# Designing a minibinder for a GNAT family N-acetyltransferase

The target was a GNAT family N-acetyltransferase from Actinomycetes.

Target sequence: MAIALRPLREDDWQAVHEWARLPEVSRYQTWGPNSVEDTQAYVAAALAATADPSNGYVWVAQRPDGRVVGNIELHLHAAQDACGEVGYLMHPEVWGRGHATAAAARVVEFAFTELGLHRVQATCHPDNRASARVLDKLGMTREGRLRENLRMRDGSWRDSEMFAVLAREWRRPDVLVPLTV

Starting binder: NEQKLISLIRIEGALIAYRIGRIKYLIKEYIKYGKNSENKEEYLEKIKELFKKLPETIKEFFKKLFEILKEILKQ

Structure prediction before any mutation:
Amino acid sequence: MAIALRPLREDDWQAVHEWARLPEVSRYQTWGPNSVEDTQAYVAAALAATADPSNGYVWVAQRPDGRVVGNIELHLHAAQDACGEVGYLMHPEVWGRGHATAAAARVVEFAFTELGLHRVQATCHPDNRASARVLDKLGMTREGRLRENLRMRDGSWRDSEMFAVLAREWRRPDVLVPLTV
Amino acid sequence: NEQKLISLIRIEGALIAYRIGRIKYLIKEYIKYGKNSENKEEYLEKIKELFKKLPETIKEFFKKLFEILKEILKQ
Repeated sequence: MAIALRPLREDDWQAVHEWARLPEVSRYQTWGPNSVEDTQAYVAAALAATADPSNGYVWVAQRPDGRVVGNIELHLHAAQDACGEVGYLMHPEVWGRGHATAAAARVVEFAFTELGLHRVQATCHPDNRASARVLDKLGMTREGRLRENLRMRDGSWRDSEMFAVLAREWRRPDVLVPLTV
Repeated sequence: NEQKLISLIRIEGALIAYRIGRIKYLIKEYIKYGKNSENKEEYLEKIKELFKKLPETIKEFFKKLFEILKEILKQ
């Protein structure tokens, strides 16, 4: 039921692979389904990129039984812009349980209250209605459609939907899952 | 086997970069805040652990790199 967010660890690649290898997880993504090597490379790169927290954060979502069931990222833009971008993925076994929304809400709260950001944004595939509903539940405003802003592995181009919330618009959720930094 | 070489560099190279990055960050935080905070021993222990791991991480990277290069050169 409840989840908690903790920093990604090197040995989490095995748990991450459990969803990153699945076609339905990468359906709307520019990557995957992952090989073992792809997942190991992702975890190593995510750790390296966030070794200095001024660049961002990466967490896993962990259930009370100890299972890791998803990941949440916060990428920080240049410090002067005070802007972050949130992204998340969940194992399909926990879809529809509000975990993505709870995790994203906790990270957005952290971004505004602990990091003092001005803006938090997210993008999703235009056809990804589940992701759009999560962003809507966070109180984000749909700002527009980014035309052909991502190049797919097959060489084709893909649009994205841009959502954002400003610090002055954000309201602290009634329930906040635990976060370790 | 060129893909194996690329994968090794991406994975193990990134892990080396991660450990160096954490050491730099923790030293910076220790100098700035940790010396005068209740967390100073925690910072020092984290730094010590990363220094212990770094030589072995580098050794393993070059060991694996050499084995892959040996296989490429046989072709």

Every structure and binding effect described here was computed, not measured.

## The middle of the binder's first helix

The first variant combined I11->R with Y18->V and was predicted to impair binding severely. In the starting design, I11 had rested against target Q40 and A41, and Y18 had covered target L47, A48 and A51. The variant had no reliable placement. Adding a charge or shrinking the ring could each have spoiled a largely nonpolar fit.

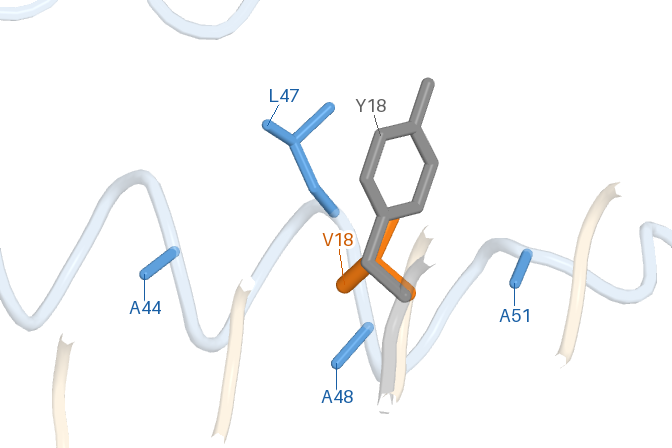
Y18->V overlaid on the earlier pose near target A44, L47, A48 and A51, with the old side chain gray, the new one orange and target residues blue. Here and below, any dashes link polar atoms that lie close in one sampled model; the discussion ignores those that don't recur across predictions.

R19->K left predicted binding about the same, so the starting design remained the current lead. Arginine had formed a salt bridge with target E10, whereas lysine made no lasting contact. That bridge apparently contributed little.

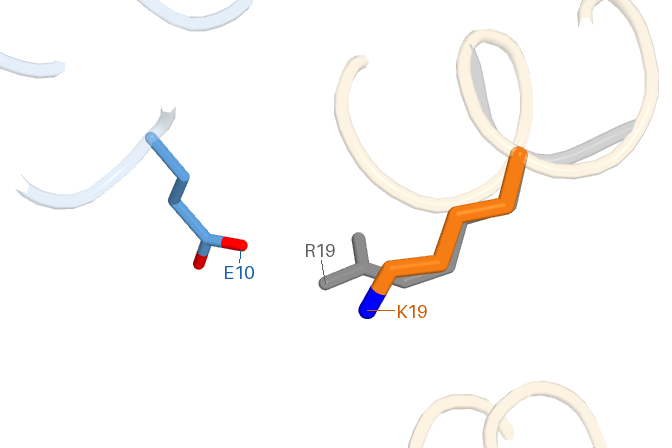
R19->K with target E10.

With Y18->H, predicted binding was far weaker, and the binder found no dependable pose. Histidine is smaller and more polar than tyrosine, and probably made a poor cover for the target's leucine and alanines.

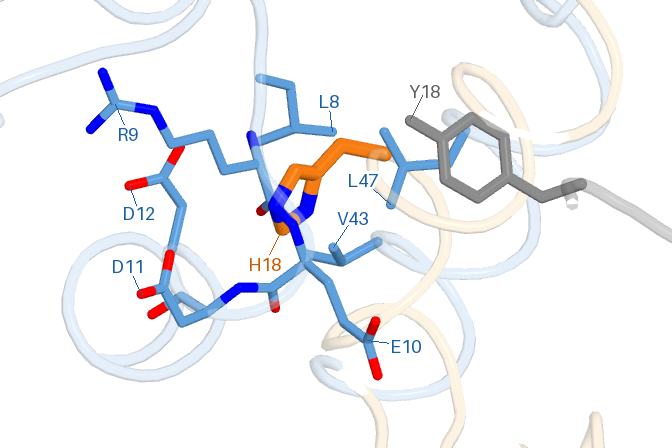
Y18->H overlaid on the earlier pose, with target residues including E10, V43 and L47.

The pairing of Y18->F and K28->R was far inferior by the score. Both changes were conservative, removing a hydroxyl from the ring and keeping the positive charge that had paired with target D52. Yet the pose became uncertain, for reasons the contacts did not reveal.

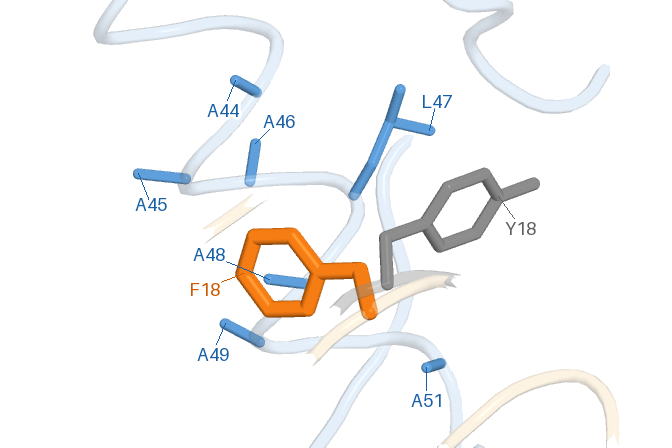
Y18->F overlaid on the earlier pose near target L47, A48 and A51.

Next came L15->G with G21->S, which was predicted to impair binding greatly. L15 had touched target E10 and A44, while G21 had only grazed target A51. No convincing pose remained. Glycine removes the leucine's packing and tends to loosen a helix, though crowding by serine could also have mattered.

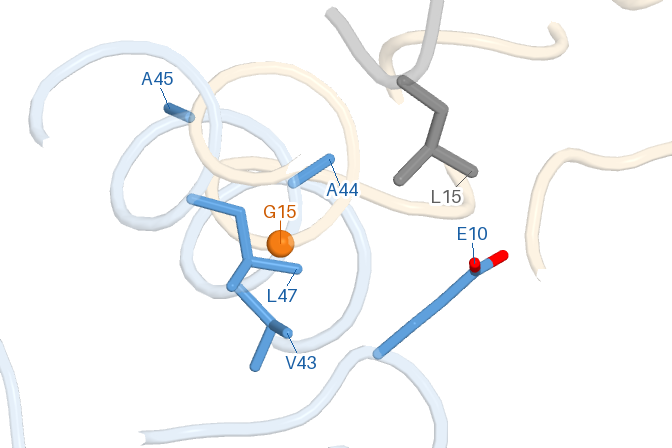
L15->G overlaid on the earlier pose near target E10, A44 and L47.

## The flanks of the interface

Y33->K together with P55->F was predicted to improve binding, and this variant became the current lead. Neither position held a steady contact with the target before or after. Replacing a proline in the binder's second helix might have steadied the fold, but the two changes were never separated.

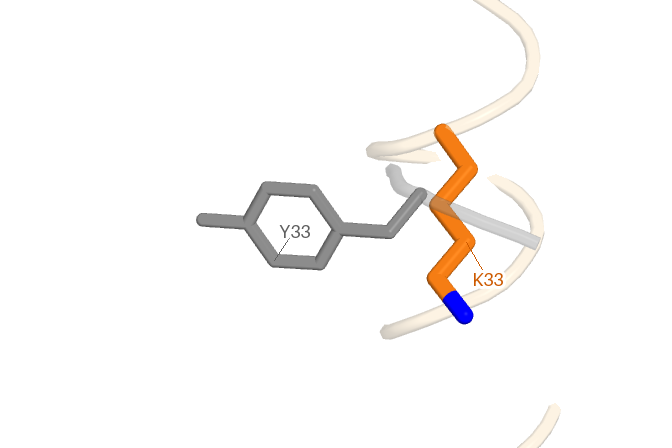
Y33->K, with no target residue close enough to draw.

On that new lead, Y18->S with Y25->H gave much weaker predicted binding. The variant gave up both the large ring over target L47, A48 and A51 and the tyrosine against target D52 and P53. It could not be placed with confidence, plausibly because the smaller, more polar replacements covered too little surface.

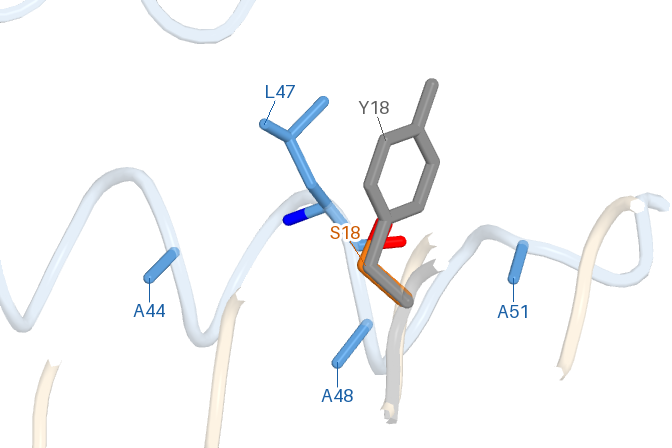
Y18->S overlaid on the earlier pose near target L47, A48 and A51.

Y25->L alone was also far inferior by the score, and its pose was uncertain. Hydrophobicity by itself seemed insufficient here. Flat aromatic rings often sit well against proline, which may explain why tyrosine suited target P53.

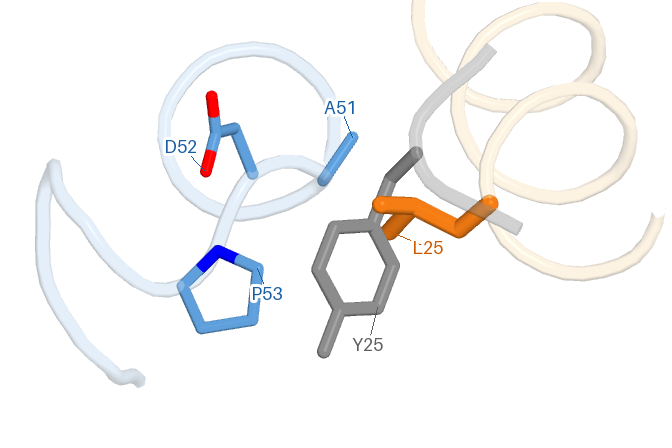
Y25->L with target A51, D52 and P53.

The variant carrying R10->F and A17->W was predicted to impair binding heavily. Binder R10 had only brushed target E37, D38 and A41, and A17 had just reached target A48. No trustworthy pose emerged. Tryptophan may have been too bulky, and phenylalanine removed a positive charge beside two acidic residues.

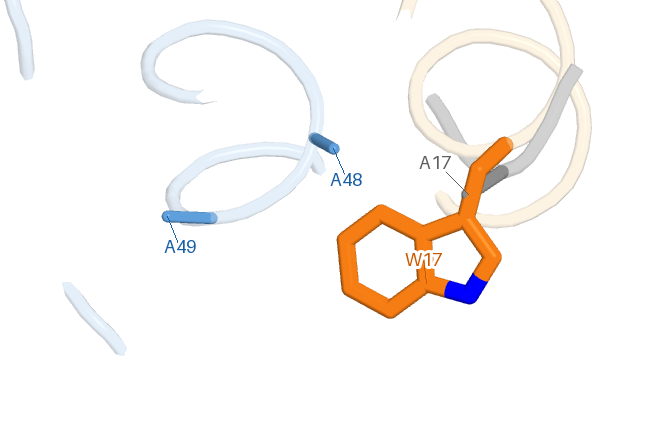
A17->W overlaid on the earlier pose near target A48 and A49.

Predicted binding was again far weaker with R10->L and A14->V, and the placement was unreliable. Binder A14 had sat against target A44, where a branched side chain might have pushed the helices apart. The lost charge at binder position 10 was another possible cause.

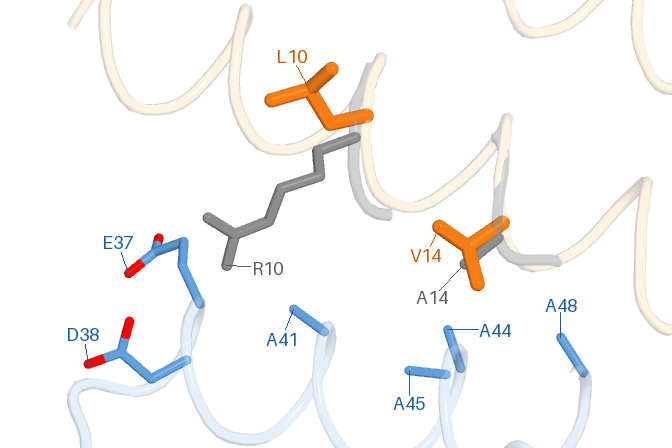
A14->V and R10->L with target E37, D38, A41, A44, A45 and A48.

L26->F was superior by the score and joined the current lead. Neither leucine nor phenylalanine made a persistent target contact, but binder R10 now packed against target A41. The ring may have acted indirectly, by adjusting how the binder's helix sat.

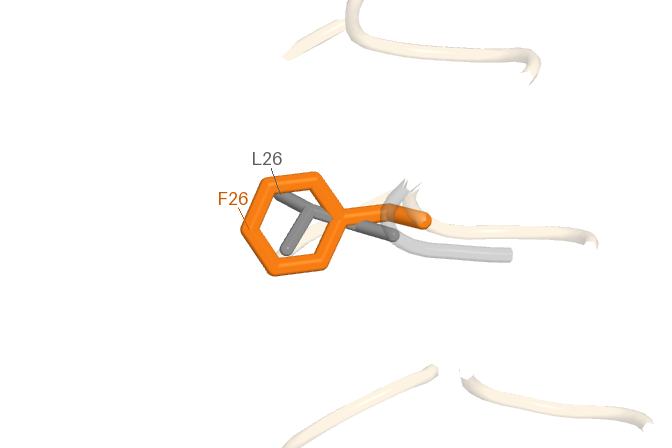
L26->F, with no target residue within drawing range.

Adding S7->N and E12->Y made predicted binding stronger, and both changes were carried forward. Asparagine touched target E37, as serine had, and position 12 had no stable target contact in either form. Removing a negative charge might have helped near this acidic surface, but the contacts did not explain the gain.

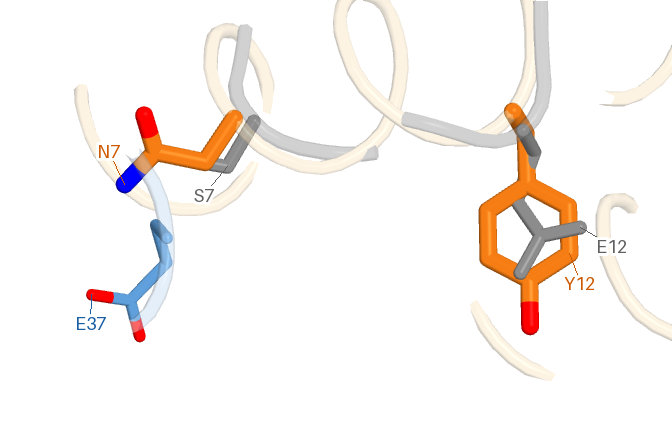
S7->N and E12->Y with target E37.

## The face along the target's helix and loop

Y18->F with R19->L was inferior to the current lead by the score. This time phenylalanine kept the contacts with target L47, A48 and A51, while leucine lost the salt bridge to target E10. Since lysine had earlier lost that bridge at no evident cost, the missing hydroxyl or the missing charge seemed a likelier cause.

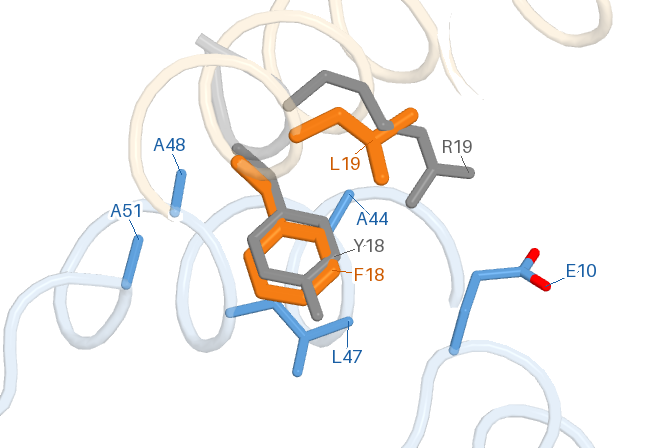
Y18->F and R19->L with target E10, A44, L47, A48 and A51.

A14->I combined with K28->R was predicted to impair binding sharply. Isoleucine reached target A45 as well as A44, and arginine preserved the salt bridge with target D52, but binder R10 lost its contact with target A41. Extra bulk may have wedged the helices apart. However, K28->R had now appeared in two much weaker variants and could not be cleared.

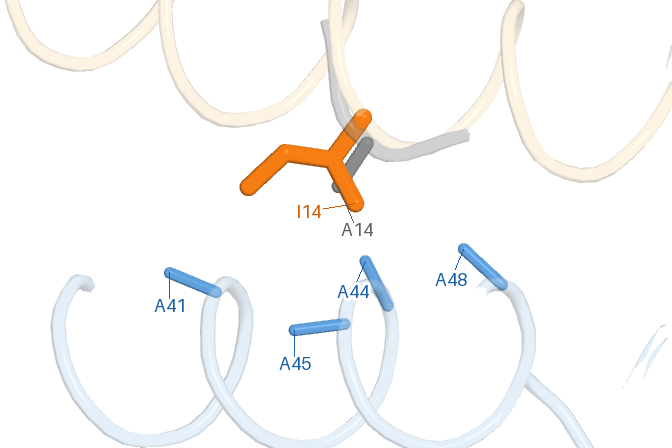
A14->I with target A41, A44, A45 and A48.

For N7->S with R22->A, predicted binding was much weaker, and the model settled on no clear pose. Serine had already been tolerated beside target E37, so suspicion fell mainly on R22. It had both packed against target A51 and hydrogen-bonded to its backbone, and alanine lacks the reach and the donor groups for that role.

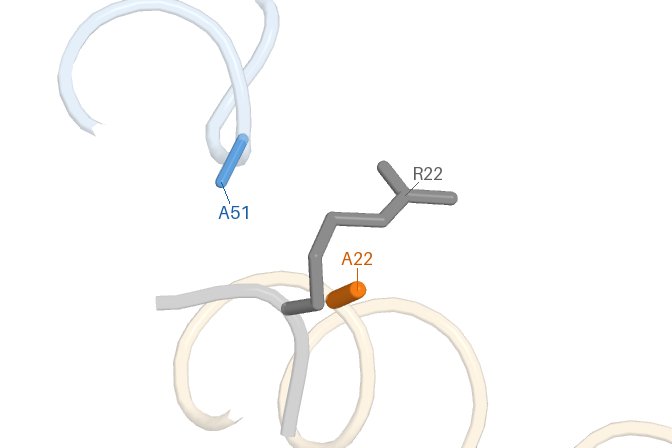
R22->A with target A51.

R22->M on its own was far inferior by the score. Methionine still lay against target A51, but the hydrogen bond was gone. This suggested that the arginine's polar tip mattered, and that a long side chain alone was not enough.

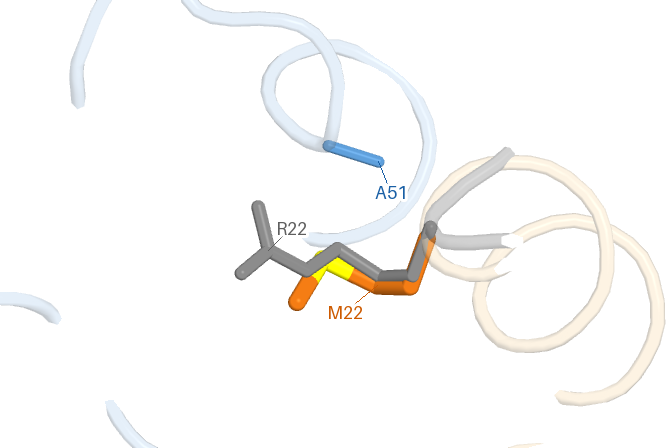
R22->M with target A51.

Y25->R with K33->N was predicted to impair binding markedly. Arginine touched target P53 but no longer D52, and position 33 still made no steady contact. Binder R22 also lost both interactions with target A51, and I11 lost a contact that the current lead made with target E37. Without the ring, the whole helix may have shifted.

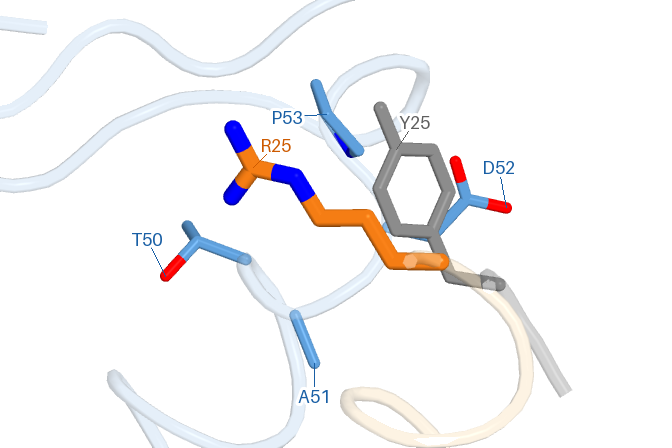
Y25->R with target T50, A51, D52 and P53.

I11->V gave weaker predicted binding. Valine retained the contacts with target Q40 and A41 but lost the one with E37, probably because it is one carbon shorter than isoleucine.

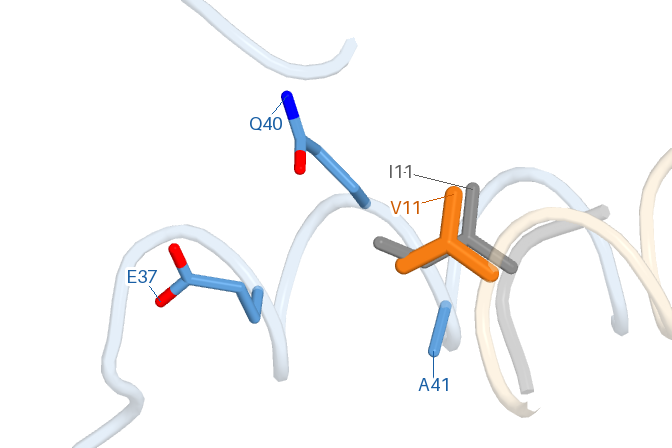
I11->V with target E37, Q40 and A41.

## What this target wants from a binder

The best design carried S7->N, E12->Y, L26->F, Y33->K and P55->F. It was far superior to the start by the score, and its predicted interface was confident.

Final binder: NEQKLINLIRIYGALIAYRIGRIKYFIKEYIKKGKNSENKEEYLEKIKELFKKLFETIKEFFKKLFEILKEILKQ

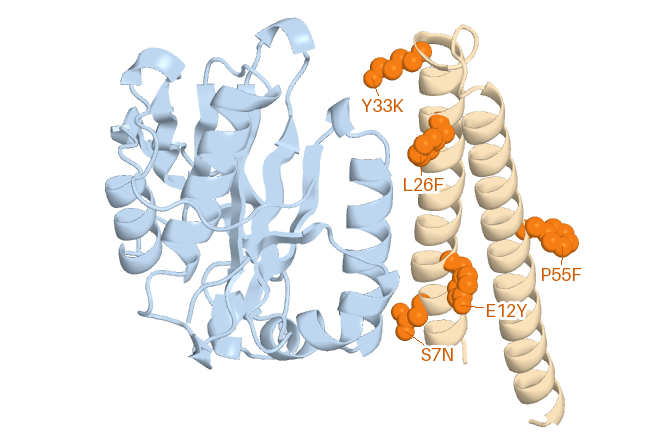
The final complex, with the target pale blue, the binder pale orange and side chains that differ from the start as orange spheres.

The predictions favored a single binder helix laid along the target's alanine-rich helix and the loop at D52. At its centre they favored tyrosine at binder position 18, over target L47, A48 and A51. Just beyond it they favored arginine at 22, hydrogen-bonded to the backbone of target A51, and tyrosine at 25, against target D52 and P53. Isoleucine at 11 covered target E37, Q40 and A41. A small alanine at 14 and a leucine at 15 met target A44, although neither was changed in isolation.

Polar side chains lined the edges. Binder N7 touched target E37, while binder R10, R19 and K28 formed salt bridges with target D38, E10 and D52, respectively. Of these arginines, R19 could become lysine with little predicted effect.

The predictions argued against giving up the rings at binder positions 18 and 25, removing the hydrogen bond at 22 or shortening the side chain at 11. Less conclusively, they disfavored added bulk at 14 and 17. They favored keeping this contact face intact and varying the positions around it, since four of the five retained changes had no steady contact with the target.